Client: My target is a bacterial PadR family transcriptional regulator, with this sequence: MPNRNPEMLRGTVELLILTALSRGRHHGFGIARWLEETSDDHLQLEEGSLYPALHRMERRGWLEAEWGISDNRRQVKLYRLTSLGRARLRSETEGWTAFAAAIGKVLQAAEAG

The starting design is an 80-residue minibinder: SKFFQKTLNEIAETIAMQIMIMASEGKKPEEIEKKALKLAEKMIKNFVKKNGIKDPEFSKKMFKFLKDFIKLFLKILENS

In silico complex, binder last:
Amino acid sequence: MPNRNPEMLRGTVELLILTALSRGRHHGFGIARWLEETSDDHLQLEEGSLYPALHRMERRGWLEAEWGISDNRRQVKLYRLTSLGRARLRSETEGWTAFAAAIGKVLQAAEAG
Amino acid sequence: SKFFQKTLNEIAETIAMQIMIMASEGKKPEEIEKKALKLAEKMIKNFVKKNGIKDPEFSKKMFKFLKDFIKLFLKILENS
Repeated sequence: MPNRNPEMLRGTVELLILTALSRGRHHGFGIARWLEETSDDHLQLEEGSLYPALHRMERRGWLEAEWGISDNRRQVKLYRLTSLGRARLRSETEGWTAFAAAIGKVLQAAEAG
Repeated sequence: SKFFQKTLNEIAETIAMQIMIMASEGKKPEEIEKKALKLAEKMIKNFVKKNGIKDPEFSKKMFKFLKDFIKLFLKILENS
């Protein structure tokens, strides 16, 4: 089904990718695995959403990639944040913090009513 | 209570993020709702087990709020 606000939804996936890469380089699968492990398997990101986002973010200069060898001895693309990507992470984190506060206000009003 | 509200907020934030991930992946609203409700059940079970909460009213009340939140959030996403 089509999304009503695709920019906001893409921003969520981009935030998660930026966060995963904030501490180091990852190949694409490693980003998804990091998210699952860090969230106790509560958050899951499919490869069909992940790789198009990585491509867009690389084109925007937020990420750069180099070819390397994974733990499984396969050639993989390793991603890392650029300085522009780190600036984007800061602004997206601020936006999420405001969104989370709004969720709290809605839930507080519902409990009171 | 402040403990109940803080827990509710934290679980809702995680569920909202997963809803947005699933929506970005093109999943249908019915599928998203079903999976979000299962996630809410899982998160409540994990929380009550970790904290030794034995009051079934705590879980029942928490799920009621999360169910209403999930329905509201999906409606907001559809209209935004």

How does it sit?

Consultant: All the structures and outcomes here are computed predictions, and none is a laboratory measurement. The binder's first helix supplies most of the interface, lying against target residues that include Leu9, Leu16, Leu43 and Trp96. Its second helix meets the target's His42, and its third rests Phe65, Phe69 and Phe73 along the target helix running from Phe99 to Glu111. In a binder loop, Lys27 forms a salt bridge with the target's Glu46.

Client: What does a trial of E10S+E13Q+F65E do?

Consultant: The predicted effect is positive, and this becomes the current lead. Binder position 10 has no stable target contact before or after. Gln13, also in the first helix, lies against the target's Ala100 as the glutamate did, but without a charge, which may suit that nonpolar spot. In the third helix, Glu65 only grazes the target's Ala110, whereas phenylalanine rested on Ala110 and Glu111. The contacts don't explain the gain, and no single change can claim it.

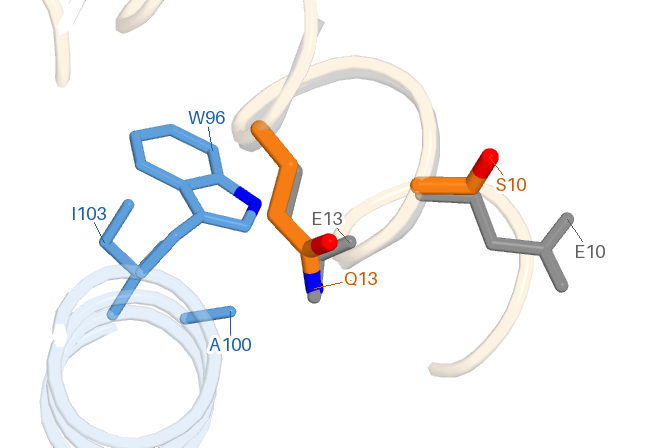
E13Q and E10S near target Trp96, Ala100 and Ile103, with old side chains in gray, new ones in orange and target residues in blue. These views use one predicted model apiece and draw its polar contacts as dashes; the discussion ignores those that don't recur across predictions.

Client: And K27V+F73W on top of that?

Consultant: That has a negative predicted effect, so neither is kept. Valine removes the loop's salt bridge to target Glu46. The larger Trp73 keeps target Phe99 and adds Ile103 and Val106, but the first helix trades contacts, gaining some with target Ile103 and Leu107 while losing others with Trp96, Ala100 and Gln108. The lost charge pair or that rearrangement could be responsible.

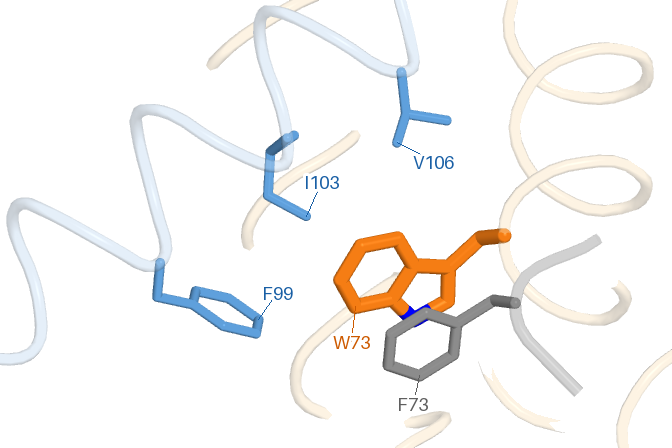
F73W with target Phe99, Ile103 and Val106.

Client: What about S24D+K27L+E65N?

Consultant: The predicted effect is negative relative to the current lead. At the end of the first helix, Asp24 gives up serine's contact with target Leu9, meeting Val13 and hydrogen bonding to Ser49 instead. Leu27 cannot pair with target Glu46, and Asn65 only brushes target Glu111. Binder Lys61 gains a salt bridge to Glu111, while binder Met17 leaves target Leu16. The new polar contacts apparently don't make up for the losses.

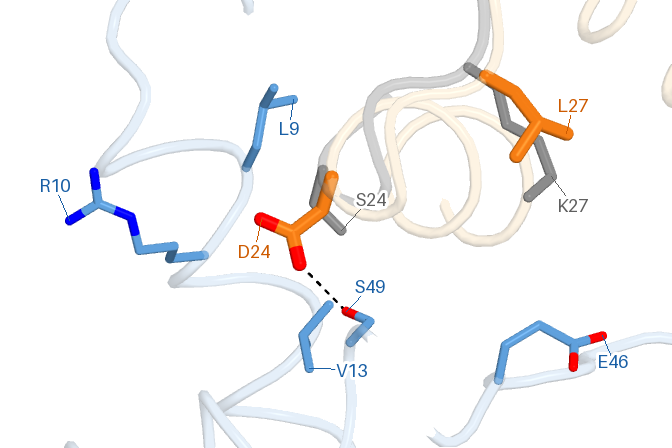
S24D and K27L with target Leu9, Arg10, Val13, Glu46 and Ser49.

Client: How does M20L fare alone?

Consultant: Its predicted effect is about neutral, and methionine stays. In the first helix, Met20 reaches the target's Met8, Leu9, Thr12 and Trp96. The shorter, branched leucine retains just Leu9 and Thr12, which suggests that a hydrophobic side chain covering those two is enough.

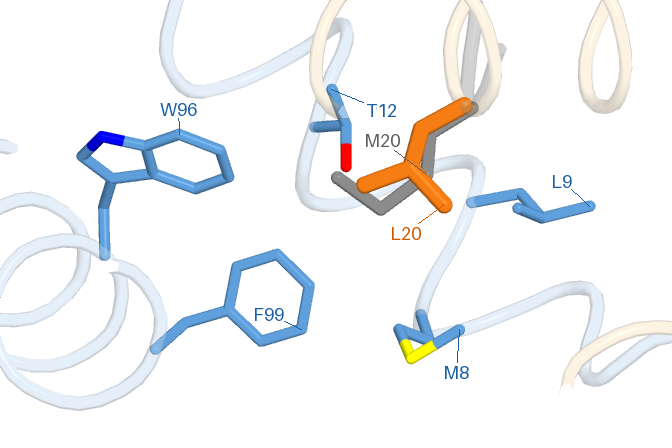
M20L with target Met8, Leu9, Thr12, Trp96 and Phe99.

Client: What happens with N9T+S24Y?

Consultant: The predicted effect is strongly positive, making this the current lead. Both changes are in the first helix. Ser24 touched only target Leu9, whereas tyrosine spreads across Leu9, Arg10, Val13 and Ser49 and hydrogen bonds to Arg56. A broad ring with a polar tip suits such a mixed surface. Thr9 settles against target Gly104, which asparagine merely skimmed. Binder Gln13 also gains a hydrogen bond to the backbone of target Ala100, and binder Glu25 reaches target Leu45. Tyrosine looks like the main contributor, though the trial doesn't separate the two changes.

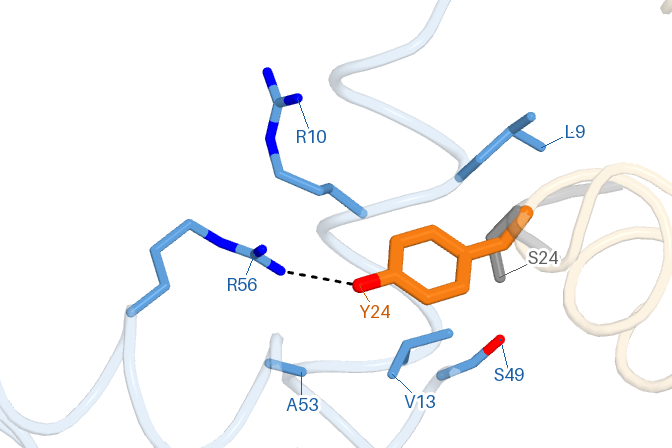
S24Y with target Leu9, Arg10, Val13, Ser49, Ala53 and Arg56.

Client: How about M17V+Q18H+K42N?

Consultant: Here the prediction is a strongly negative effect, and the current lead stands. Midway along the first helix, Val17 keeps target Leu43 and Trp96 but falls short of Leu16. His18 lies against target His42 and Leu43, without glutamine's hydrogen bond to the Gln44 backbone. In the second helix, Asn42 loses lysine's contact with target His42 and its bond to the Asp41 backbone. Less hydrophobic reach and the lost backbone bonds plausibly add up.

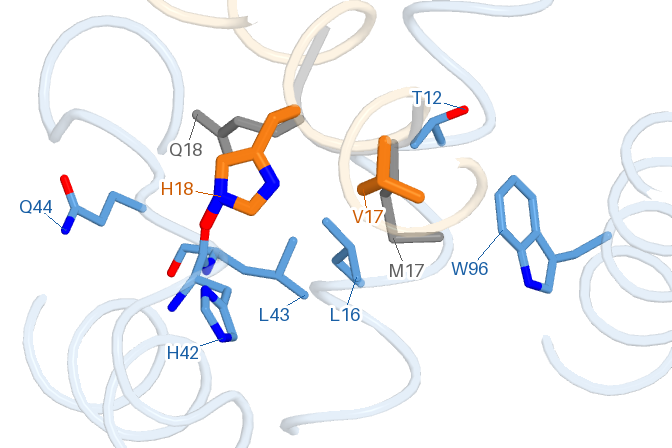
M17V and Q18H with target Thr12, Leu16, His42, Leu43, Gln44 and Trp96.

Client: What comes of E25L+K42Y+S80A?

Consultant: The set is dropped, as its predicted effect is strongly negative. Binder Glu25 sits near a like charge, target Glu46, but it also hydrogen bonds to that residue's backbone and contacts Leu45 and Ser49. Leucine removes the charge and keeps only a contact with Glu46. Tyr42 stays against target His42 but loses the Asp41 backbone bond, and Ala80, at the binder's tail, hardly meets target Arg4. Those hydrogen bonds may be worth more than relief from the repulsion.

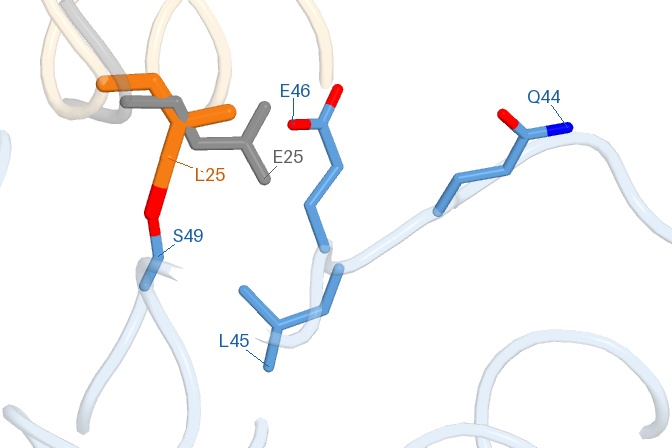
E25L with target Gln44, Leu45, Glu46 and Ser49.

Client: And N46E?

Consultant: A positive effect is predicted, and the current lead now carries it. This second-helix position hydrogen bonds to target His42 as either asparagine or glutamate, while binder Lys42 stops resting on that histidine. A carboxylate may be the better partner, especially if the histidine is partly protonated, but the contacts alone don't show why.

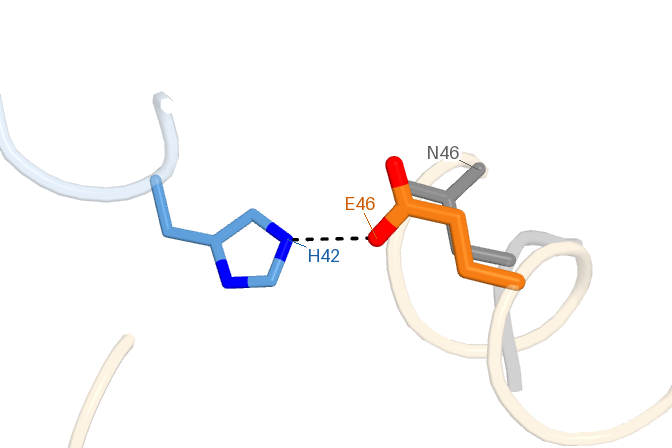
N46E with target His42.

Client: What does I21V do?

Consultant: In the prediction its effect is essentially neutral, so isoleucine remains. Ile21, in the first helix, fits against target Leu16 and Leu45. Valine, one carbon smaller, holds on to Leu45 alone, so the position seems to tolerate a little trimming.

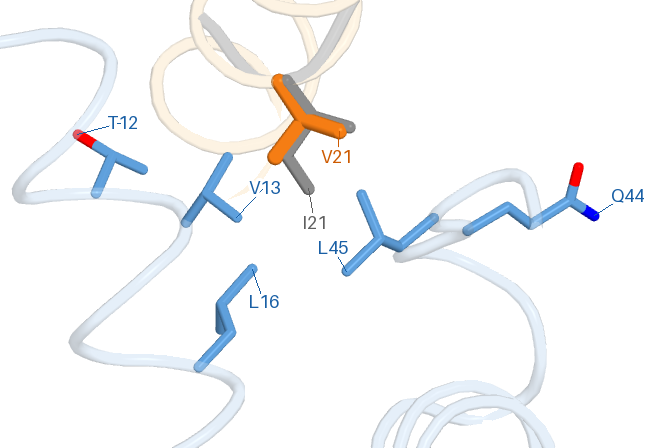
I21V with target Thr12, Val13, Leu16, Gln44 and Leu45.

Client: And in the combination I21V+L39E+M43L?

Consultant: Together they have a negative predicted effect and aren't adopted. Val21 now makes only glancing contacts. In the second helix, Glu39 and Leu43 both stay against target His42, with the glutamate adding a hydrogen bond. Binder Gln18 shifts toward that histidine, losing its bond to the target's Gln44 backbone, and both it and binder Thr14 leave target Leu43. Since valine alone is tolerated, the second-helix changes, or their combination with it, probably cause the decline.

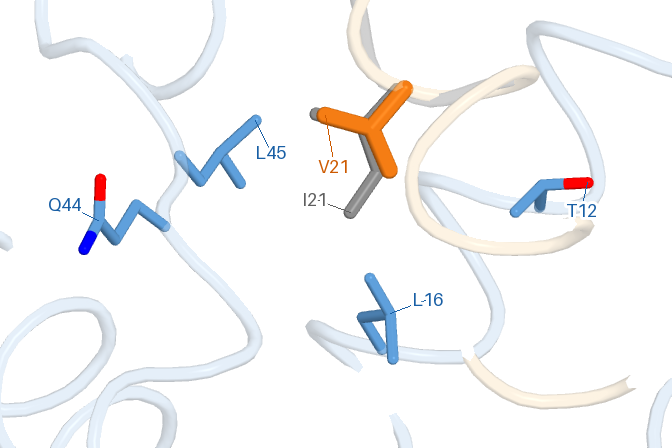
I21V with target Thr12, Leu16, Gln44 and Leu45.

Client: What is the result of A12I+Q13L+I21L?

Consultant: Strongly negative is the predicted effect, so the current lead holds. All three lie in the first helix. Ile12 presses on target Leu107, which alanine only grazed. Leu13 adds target Trp96 and Phe99 but cannot make glutamine's hydrogen bond to the Ala100 backbone. Leu21 keeps target Leu16 and swaps Leu45 for Val13. Binder Met20, Glu25 and Phe69 each lose a contact too, suggesting that the new hydrophobic shapes disturb the surrounding fit.

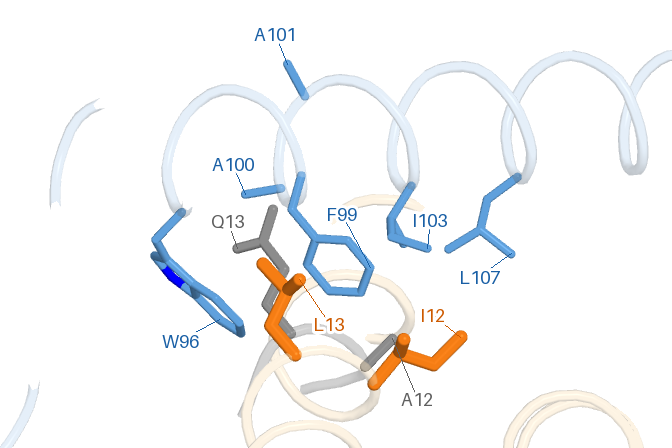
Q13L and A12I with target Trp96, Phe99, Ala100, Ala101, Ile103 and Leu107.

Client: How does M20P+Y24S turn out?

Consultant: It is predicted to have a strongly negative effect and is set aside. Ser24 offers only a hydrogen bond to target Ser49, replacing tyrosine's broad coverage and its bond to Arg56. Pro20 keeps target Leu9 and Thr12 but loses Met8 and Phe99. Leucine managed with the same partners, so the likelier causes are the missing ring and proline's tendency to disrupt a helix.

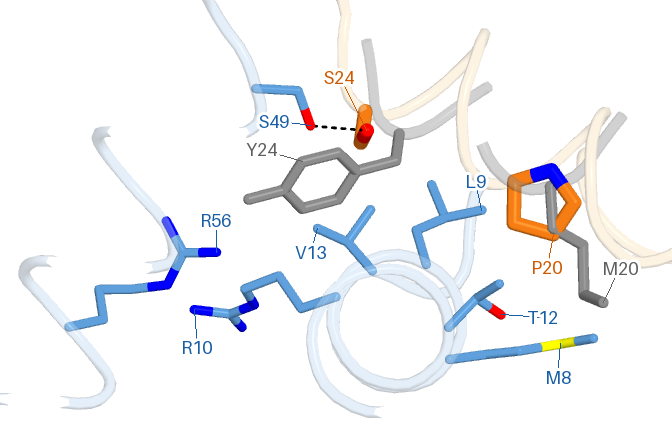
Y24S and M20P with target Met8, Leu9, Arg10, Thr12, Val13, Ser49 and Arg56.

Client: What about I21A?

Consultant: The predicted effect is negative, and Ile21 is retained. Alanine loses both target Leu16 and Leu45, just skimming Val13 and Gln44. Binder Lys42 gains a hydrogen bond to the target's Asp40 backbone, evidently without compensating. Given the valine result, this position appears to need enough hydrophobic bulk to reach at least Leu45.

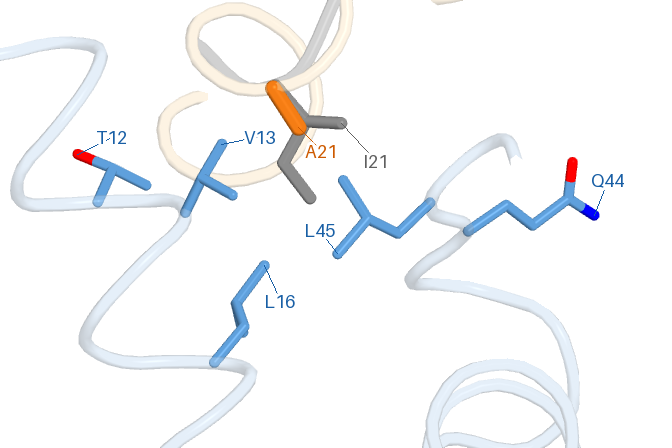
I21A with target Thr12, Val13, Leu16, Gln44 and Leu45.

Client: And K42P+F69R+F73Y?

Consultant: For those, the predicted effect is strongly negative, leaving the current lead in place. In the third helix, Arg69 keeps target Leu107 but loses Ile103, bringing a charge to a hydrophobic surface. Tyr73 moves from target Phe99 to Ile103. Pro42 loses lysine's faint contacts and may distort the second helix. Binder Leu8 also leaves target Leu107, and binder Gln13 loses its backbone bond, so the disturbance seems to spread to the first helix.

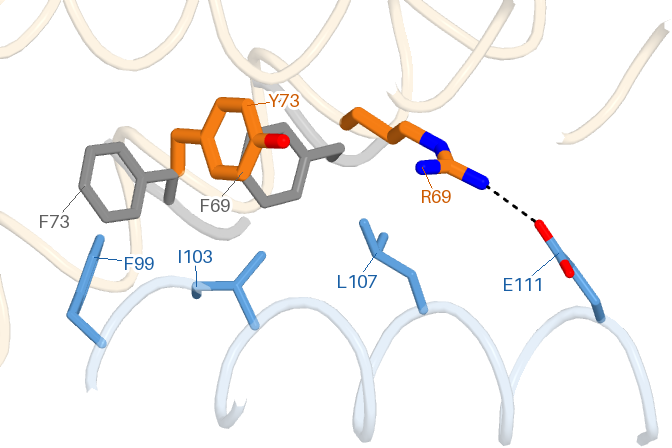
F69R and F73Y with target Phe99, Ile103, Leu107 and Glu111.

Client: What does T14P+K27M+L72M give?

Consultant: It gives a negative predicted effect and isn't carried forward. Thr14 lay against target His42 and Leu43, whereas proline hardly reaches Leu43 and could strain the first helix. Met27 gives up the salt bridge to target Glu46. Met72, in the third helix, makes fuller contact with target Val106 than leucine did, and binder Gln5 gains a hydrogen bond to target Glu111, but the gains seem too small to compensate.

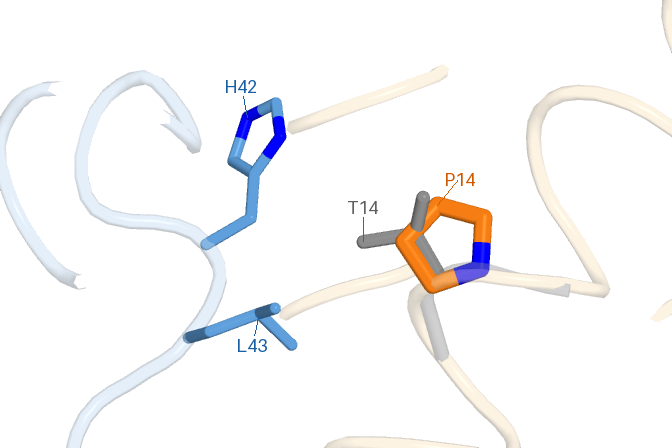
T14P with target His42 and Leu43.

Client: How about K27I+L39K+F73N?

Consultant: The prediction shows a strongly negative effect, so these are left out. Ile27 has no lasting target contact, and the small, polar Asn73 abandons target Phe99. Lys39 exchanges leucine's packing against target His42 for a hydrogen bond to its backbone. Losing a salt bridge and nonpolar contacts together probably outweighs that bond.

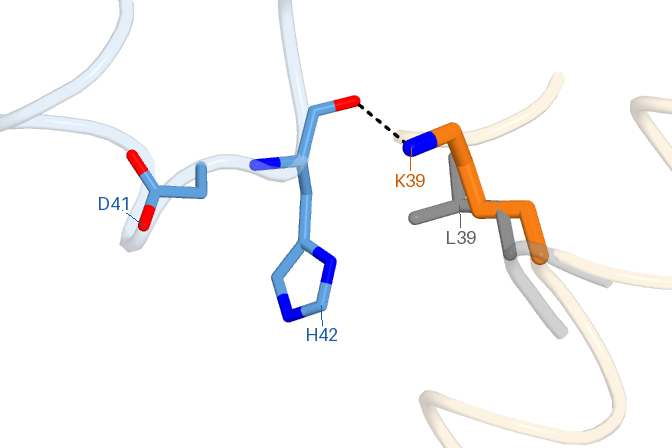
L39K with target Asp41 and His42.

Client: Which design is best overall?

Consultant: It is the one carrying N9T+E10S+E13Q+S24Y+N46E+F65E, with a confidently modelled interface and a strongly positive predicted effect relative to the start: SKFFQKTLTSIAQTIAMQIMIMAYEGKKPEEIEKKALKLAEKMIKEFVKKNGIKDPEFSKKMFKELKDFIKLFLKILENS

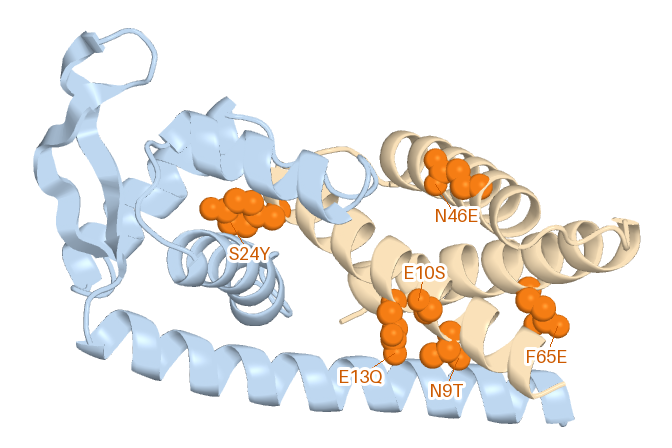
The whole final complex, with the target in pale blue, the binder in pale orange and side chains that differ from the start as orange spheres.

Client: So what does this target want from a binder?

Consultant: The predictions favor a first helix with a hydrophobic middle: binder Met17 reaching target Leu16, Leu43 and Trp96, methionine or leucine at 20, and isoleucine or valine at 21. They favor Tyr24 spanning the target's Leu9 to Arg56 patch, and polar Gln13, Gln18 and Glu25 bonding to the target's backbone. On the second helix, binder Glu46 suits target His42, with Leu39 and Met43 alongside. On the third, Phe69 and Phe73 cover target Phe99, Ile103 and Leu107. Binder Lys27 looks worth keeping for target Glu46, since every trial replacing it fares worse, though always with other changes.

The predictions disfavor shrinking position 21 to alanine. Judging from combined changes only, they also argue against prolines within the helices, charged or small polar replacements for those phenylalanines, and trading backbone hydrogen bonds for extra hydrophobic contact.